Researcher: The target is the FG-GAP repeat protein from Frondihabitans sp. PhB188.

Target sequence: MAYYYRYSTSWTRSATFSLTNTTNARLGYSGAISPDGNRIILGAPYYAATAGGREFISEKSGSTWGVLTTIGPLGNNSTSSRVGISSAFGTNSRLVIGGNMQKNSDGIVTGLAYLVDIS

Starting binder: MKFDDKNLESDMLFNPDSEVAQVNLRDKSLPPSVVPFSAWISKDEVLFLGSGEVDEETLERIRKKVLEQYNEDLSQ

Predicted starting complex, target first:
């Protein structure tokens, strides 16, 4: 679960984000707020039975945050790829999302970064 | 040190055109890949996104820490 707080003259918890009917996905392991403040992204690197991971986005409309929608799937979700281990906005419409904690045959963890354009 | 909390570190990206800062807040006791909190700061508001519930006292300490750095960047 991820928690969103806003301060103007006092603190309020103005939104919370969760996934329905999923356990151990670790939503909010990573997260970012867009430069214009109107988008948030949240990683759930343990999402799916394989822990392949998933990235989610919410967009603000007026004062209300929309329901989470997926950015993806990204990467290979047949093994512990862990898409959503890291999350960043390059611009309001360009994302960098980390994934792929899978070890190769020699036991070396390799990582991948995904560049994603959204509109 | 710009922050009083030894375990809490911030990396701030300030945009002088919009006067907005995006902040990654890390806890030194956690692995470097874990960024449990993110902040967003403008002249009018502070936004905070985290993977855990945070009480108001802790939020206020974080706000004071990030505003110090934000105000330094804003004054340049």
């Amino acid at each position: 679960m991820a928690y969103y707080y806003r301060y103007s003259t006092s603190w309020t918890r103005s939104a919370t984000f969760s996934l329905t009917n999923t356990t151990n996905a670790r939503l909010g392991y990573s997260g970012a707020i867009s430069p214009d403040g109107n988008r948030i992204i949240l990683g759930a690197p343990y999402y799916a039975a394989t822990a392949g991971g998933r990235e989610f986005i919410s967009e603000k409309s007026g004062s209300t945050w929309g329901v989470l929608t997926t950015i993806g799937p990204l990467g290979n979700n047949s093994t512990s790829s862990r898409v959503g281990i890291s999350s960043a906005f390059g611009t309001n419409s360009r994302l960098v999302i980390g994934g792929n904690m899978q070890k190769n045959s020699d036991g070396i963890v390799t990582g991948l970064a995904y560049l994603v354009d959204i509109s | 040190m710009k922050f009083d909390d030894k375990n809490l570190e911030s990396d701030m990206l300030f945009n002088p055109d919009s006067e907005v800062a995006q902040v990654n807040l890390r806890d030194k006791s956690l692995p470097p890949s874990v960024v449990p909190f993110s902040a967003w700061i403008s002249k009018d508001e502070v936004l905070f996104l985290g993977s855990g519930e945070v009480d108001e006292e802790t939020l206020e300490r974080i706000r004071k820490k990030v505003l110090e750095q934000y105000n330094e960047d804003l004054s340049q």

Modeller: All structures and outcomes here are predictions; nothing rests on measured binding.

Researcher: The binder's Gln22 hydrogen-bonds to the backbone of target Ile33 and rests against Pro35. Is predicted binding diminished by Gln22 to Phe?

Modeller: Yes, greatly, and no reliable complex emerges. Phenylalanine cannot make that hydrogen bond, and its ring may not fit. The starting binder remains the best design so far.

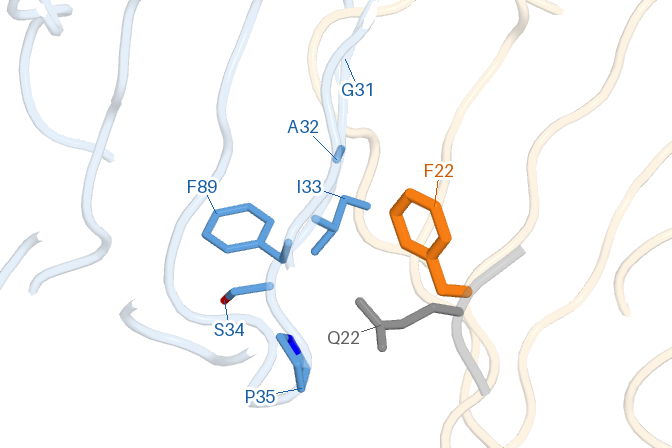
Gln22 to Phe, overlaid on the earlier pose near target Ile33 and Pro35, with the old side chain gray, the new orange and target residues blue. Only one of the repeated predictions is pictured each time, with dashes for its possible hydrogen bonds; the text counts only contacts that most of the models share.

Researcher: Binder Glu45 forms a salt bridge with target Arg6, while Leu47 contacts the target's Tyr4, Arg6 and Ile33. After Glu45 to Asp with Leu47 to Asn, is predicted binding up, down or flat?

Modeller: Far down, with no dependable pose, so both are dropped. Aspartate may fall short of the arginine, or polar asparagine may suit the hydrophobic patch poorly.

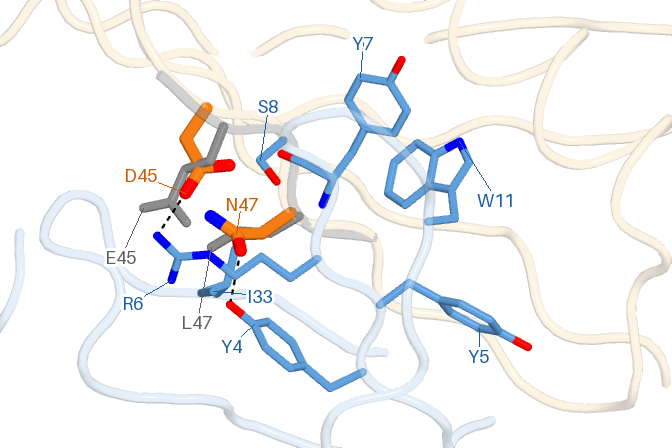
Leu47 to Asn and Glu45 to Asp, near target Tyr4, Arg6 and Ile33.

Researcher: Binder Glu56 lies against target Trp11. Does Glu56 to Phe, together with Leu47 to Ile, disrupt the modelled association?

Modeller: No, it promotes it, and both changes enter the best design so far. Ile47 keeps target Tyr4 and Ile33, while Phe56 meets Tyr5, Trp11 and Thr12. A ring plausibly suits that aromatic surface better than a carboxylate, though neither change can be credited alone.

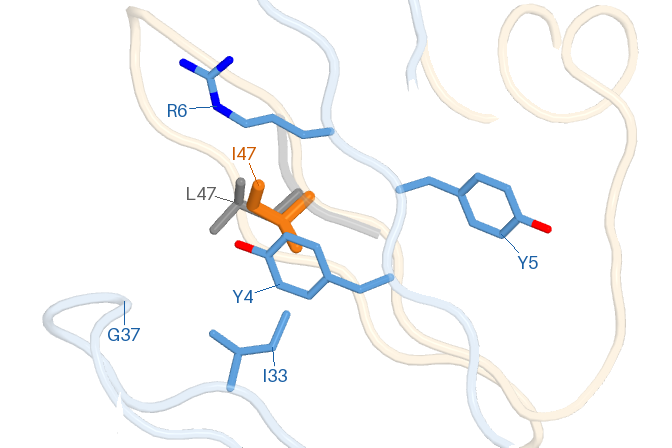
Leu47 to Ile, near target Tyr4, Arg6 and Ile33.

Researcher: Binder Glu60 hydrogen-bonds to target Trp11. How does Glu60 to Leu affect the computed favourability of binding?

Modeller: It falls sharply, leaving no trustworthy pose, so Glu60 stays. Leucine cannot accept a hydrogen bond from the tryptophan's ring NH, a likely cause.

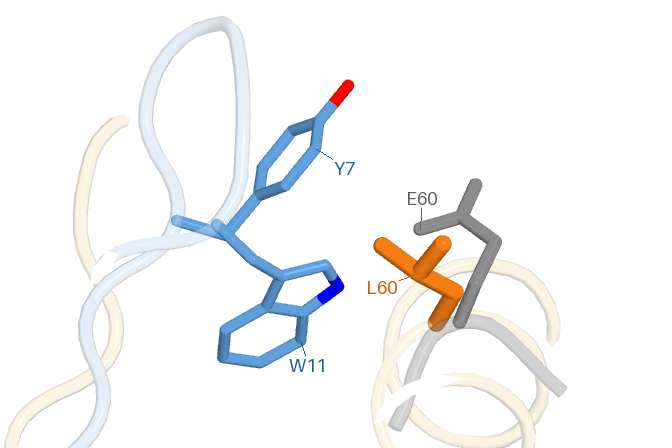
Leu replacing Glu60, overlaid on the earlier pose beside target Tyr7 and Trp11.

Researcher: Binder Val46 pairs backbones with target Tyr7 and touches Trp11. Would Val46 to Thr plus Glu60 to Lys be expected to bind any differently from the best design so far?

Modeller: Yes, much more weakly; neither is kept. The binder shifts, both new residues lack stable contacts, and its Leu49 loses target Ile40. Lysine cannot replace an acceptor, and threonine adds polarity beside a ring; either could contribute.

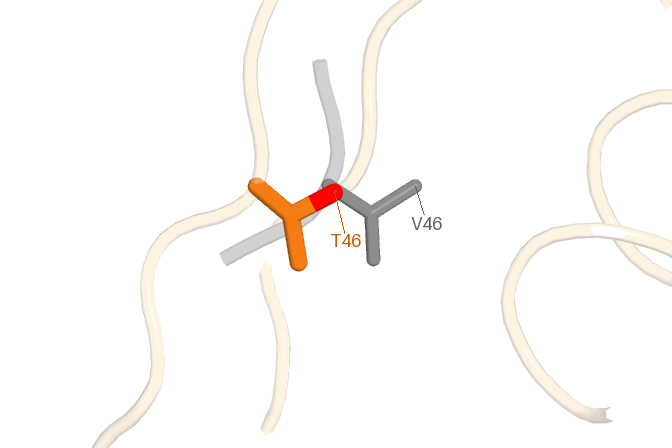
Val46 to Thr, with the old binder overlaid on the new pose and no target residue close enough to draw.

Researcher: Consider again the binder's links to target Arg6 and Trp11. Is predicted binding diminished by Glu45 to Asp with Glu60 to Phe?

Modeller: Yes, severely, without a credible complex, so both are discarded. Phenylalanine, like leucine, offers no acceptor, but the shortened acid at 45 may also matter.

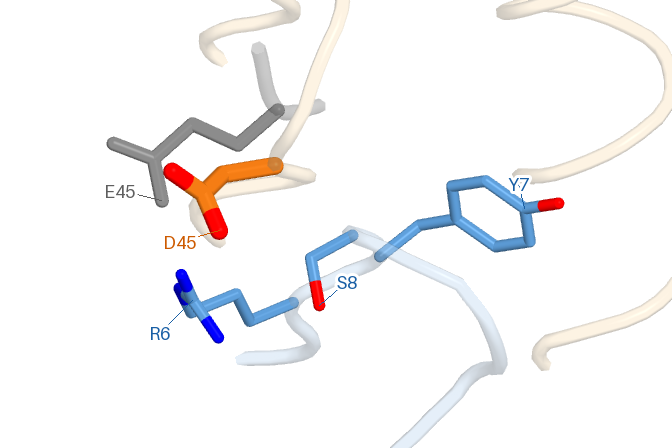
Glu45 to Asp, overlaid on the earlier pose near target Arg6.

Researcher: Binder Leu49 nestles among the target's Tyr4, Gly31, Ile33, Ile40 and Leu42. Up, down or flat: predicted binding after Leu49 to Lys with Glu45 to Pro, at the Arg6 salt bridge?

Modeller: Steeply down, with no settled pose, and both are dropped. Lysine would put a charge in a hydrophobic pocket, while proline removes the bridge and constrains the backbone. Either might suffice.

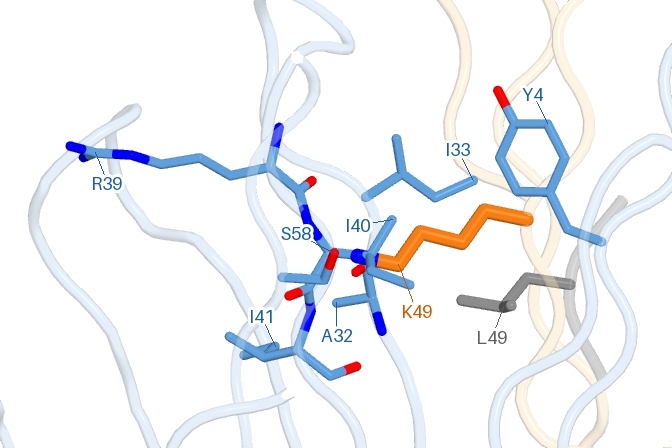
Leu49 to Lys, overlaid on the earlier pose near target Tyr4, Ile33 and Ile40.

Researcher: Binder Leu59 sits against target Tyr5 and Trp11. Does Leu59 to Arg, with Gln22 to Met beside target Ile33, disrupt the modelled association?

Modeller: Yes, badly; no reliable arrangement appears, and neither is kept. Methionine probably forfeits glutamine's hydrogen bond, and arginine may be too long and polar for leucine's place.

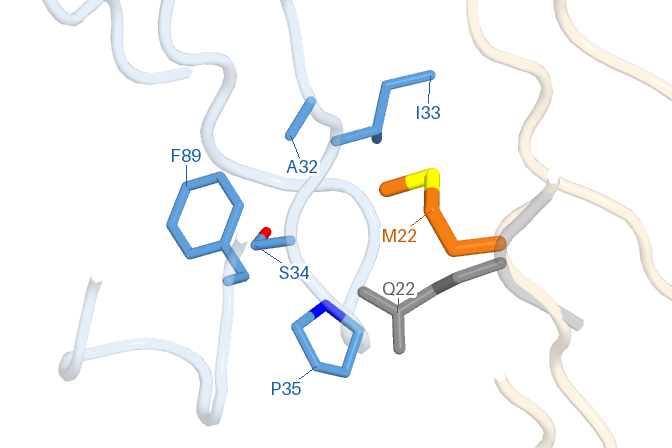
Gln22 to Met, overlaid on the earlier pose near target Ile33 and Pro35.

Researcher: How does Glu60 to Asp, at the hydrogen bond to target Trp11, affect the computed favourability of binding?

Modeller: It is essentially unaffected, so Glu60 stays. Asp60 preserves the bond and also lies against the tryptophan. Given the leucine result, the carboxylate seems to matter more than its reach.

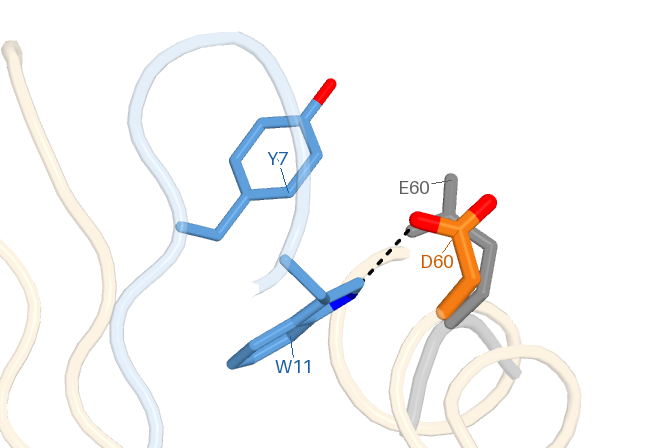
Glu60 to Asp, beside target Tyr7 and Trp11.

Researcher: Binder Ile47 touches target Tyr4 and Ile33, and Glu45 still pairs with Arg6. Would Glu45 to Gln with Ile47 to Leu be expected to bind any differently?

Modeller: Yes, far more weakly, with no convincing pose; both are discarded. Leucine was accommodated in the starting binder, so suspicion falls on the lost charge at 45, although that change is not isolated.

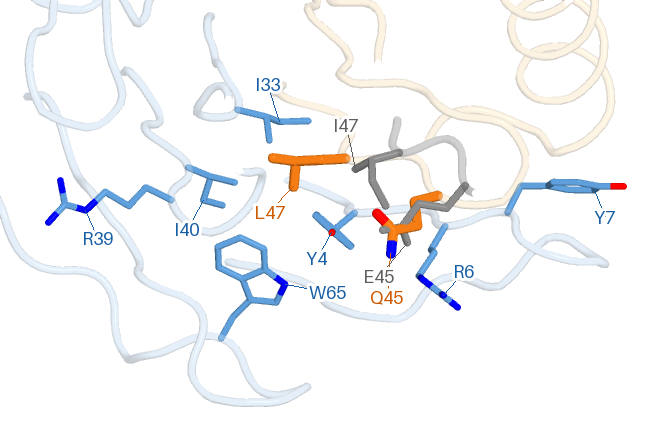
Ile47 to Leu and Glu45 to Gln, overlaid on the earlier pose near target Tyr4, Arg6 and Ile33.

Researcher: Is predicted binding diminished by Leu59 to Tyr alone, where the binder meets target Tyr5 and Trp11?

Modeller: Yes, greatly, and the pose becomes unreliable, so Leu59 stays. Aromatic neighbours do not guarantee room for another ring; this space probably suits something smaller.

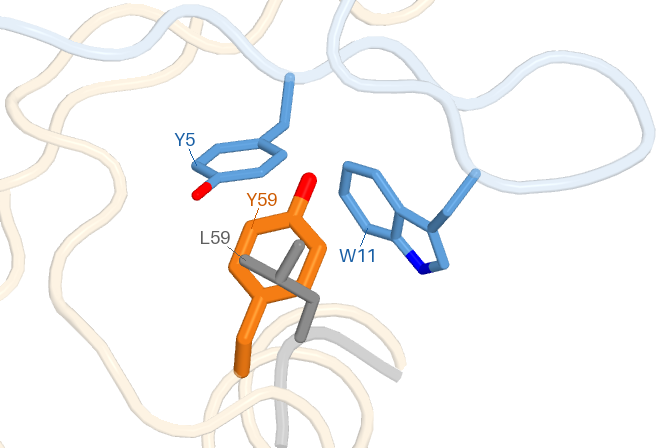
Leu59 to Tyr, overlaid on the earlier pose beside target Tyr5 and Trp11.

Researcher: Binder Gly50, in a loop, makes a backbone hydrogen bond with target Tyr3. After Gly50 to Pro, is predicted binding up, down or flat?

Modeller: Up, and Pro50 joins the best design so far. The bond survives, presumably through proline's carbonyl, and its ring meets target Tyr3 and Tyr5. Elsewhere, binder Val35 gains target Tyr29, while binder Val46 and Ser51 lose their side contacts with target Trp11 and Gly28, respectively. Added packing and a stiffer loop may explain the gain.

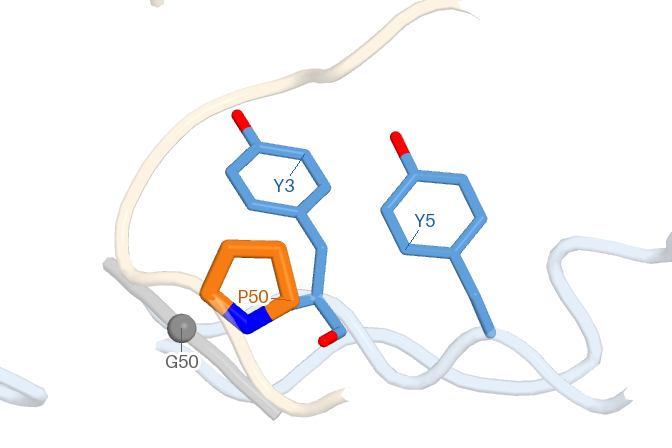
Gly50 to Pro, beside target Tyr3 and Tyr5.

Researcher: Binder Val35 now touches target Tyr29, and Phe56 covers Tyr5, Trp11 and Thr12. Does Val35 to Pro with Phe56 to Glu disrupt the modelled association?

Modeller: Yes, severely, so both are dropped. The binder shifts and neither new residue holds a contact. Its Gln22 leaves target Pro35, and its Trp40 loses hydrogen bonds to target Ser34 and Pro35. Lost aromatic packing or a proline-distorted loop could be responsible.

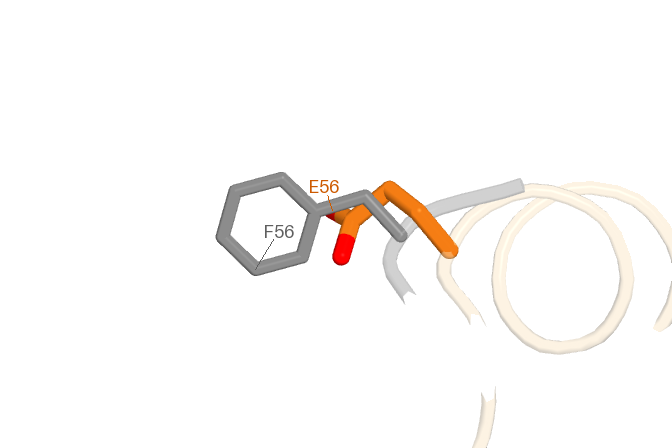
Phe56 to Glu, with the old binder overlaid on the new pose and no target residue close enough to draw.

Researcher: Binder Trp40 contacts target Ile33, Asp36 and Gly37 and hydrogen-bonds to the backbone of Ser34 and Pro35. Binder Pro50 lies against target Tyr3 and Tyr5. How does Trp40 to Phe with Pro50 to Leu affect computed favourability?

Modeller: It falls a long way; neither is kept. In a shifted pose, Phe40 touches only target Ala32 and Ile33, and binder Gln22 loses both its contacts. Leu50 retains the backbone bond to target Tyr3 but packs only against Tyr5. Losing tryptophan's NH plausibly loosens the target's loop from the binder, though leucine may share the blame.

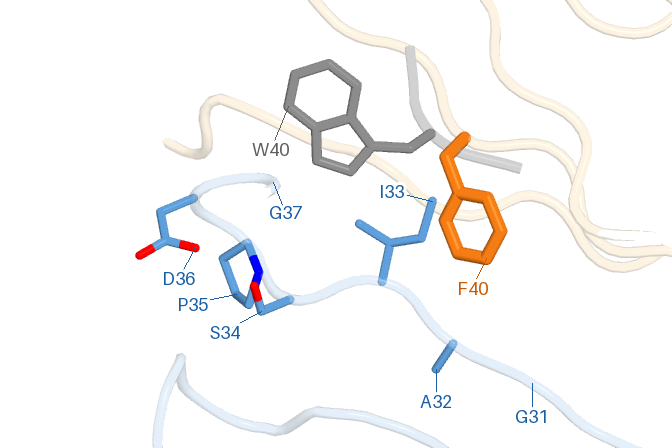
Trp40 to Phe, beside the target stretch from Gly31 to Gly37.

Researcher: Binder Asp44 only grazes target Tyr7 and Ser8, while Arg63 lies along Tyr7 and Trp11. Would Asp44 to Met with Arg63 to Leu be expected to bind any differently?

Modeller: Yes, much more weakly and in a different pose, so both are discarded. Met44 finds no lasting partner, and Leu63 just brushes target Trp11. Arginine's long, cationic side chain may suit those rings better, though its role is not isolated.

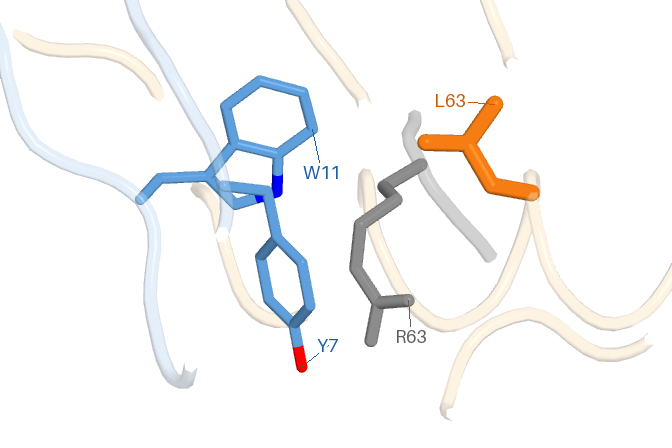
Arg63 to Leu, near target Tyr7 and Trp11.

Researcher: Binder Glu53 rests on target Tyr3 and forms a salt bridge with Arg13. Is predicted binding diminished by Glu53 to Arg with Arg63 to Asn, beside target Tyr7 and Trp11?

Modeller: Yes, greatly, with no dependable complex, and both are dropped. Arg53 would face a like charge, while asparagine may be too short to cover the rings.

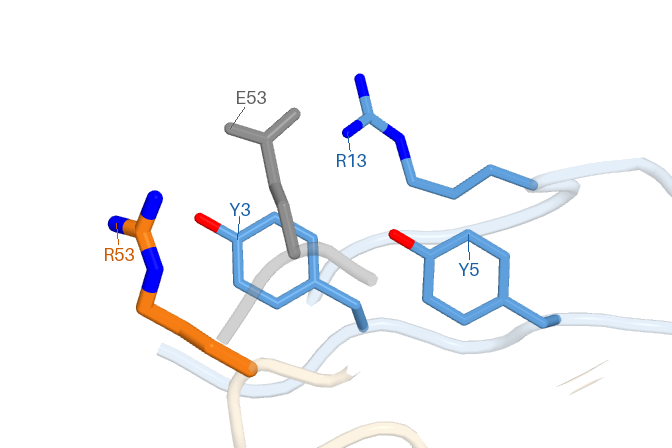
Glu53 to Arg, overlaid on the earlier pose near target Tyr3 and Arg13.

Researcher: Binder Ser38 makes only glancing contact with target Gly31 and Ala32. Up, down or flat: predicted binding after Ser38 to Gly with Glu53 to Gln, opposite target Arg13?

Modeller: Far down, without a reliable pose, so neither is kept. Glutamine gives up the salt bridge's charge, and glycine may destabilise the binder's strand; the two effects cannot be separated.

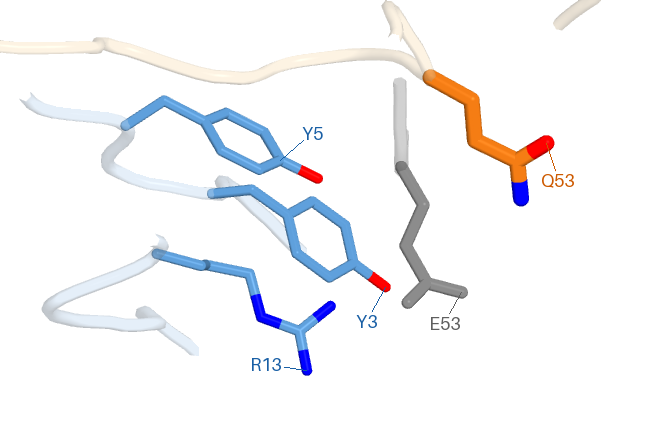
Glu53 to Gln, overlaid on the earlier pose near target Tyr3 and Arg13.

Researcher: Which candidate is best overall?

Modeller: The one carrying Leu47 to Ile, Glu56 to Phe and Gly50 to Pro. It is predicted to bind better than the starting binder, with a confidently modelled interface.

Its sequence: MKFDDKNLESDMLFNPDSEVAQVNLRDKSLPPSVVPFSAWISKDEVIFLPSGEVDFETLERIRKKVLEQYNEDLSQ

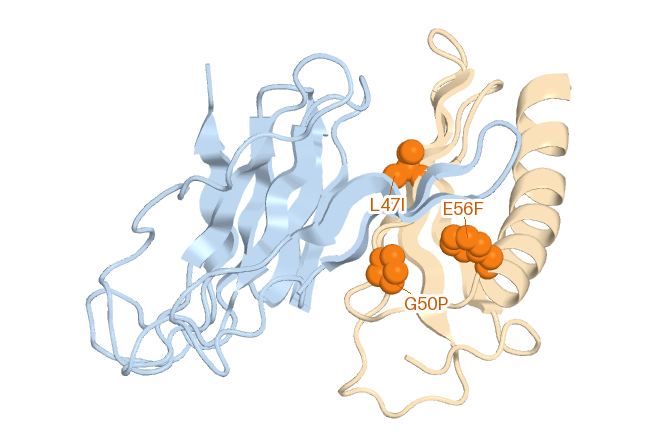
The final complex, with the target pale blue, the binder pale orange and side chains that differ from the start as orange spheres.

Researcher: What does this target want from a binder?

Modeller: The predictions favour backbone pairing from binder positions 46, 48 and 50 to target Tyr7, Tyr5 and Tyr3, surrounded by well-fitted hydrophobic side chains. Binder Ile47 and Leu49 cover the patch around target Tyr4 and Ile33, while Pro50, Phe56 and Leu59 meet its exposed aromatic rings.

The clearest polar preferences are the binder's Gln22, bonding to the backbone of target Ile33, and an acid at 60, glutamate or aspartate, for target Trp11. On evidence from paired changes only, the predictions also favour keeping the binder's Trp40 and Arg63, and its Glu45 and Glu53 opposite target Arg6 and Arg13.

They argue against trading hydrogen-bonding side chains for greasy ones or putting a large ring at 59 and, less certainly, against removing the salt bridges or placing polar groups at 47 and 49.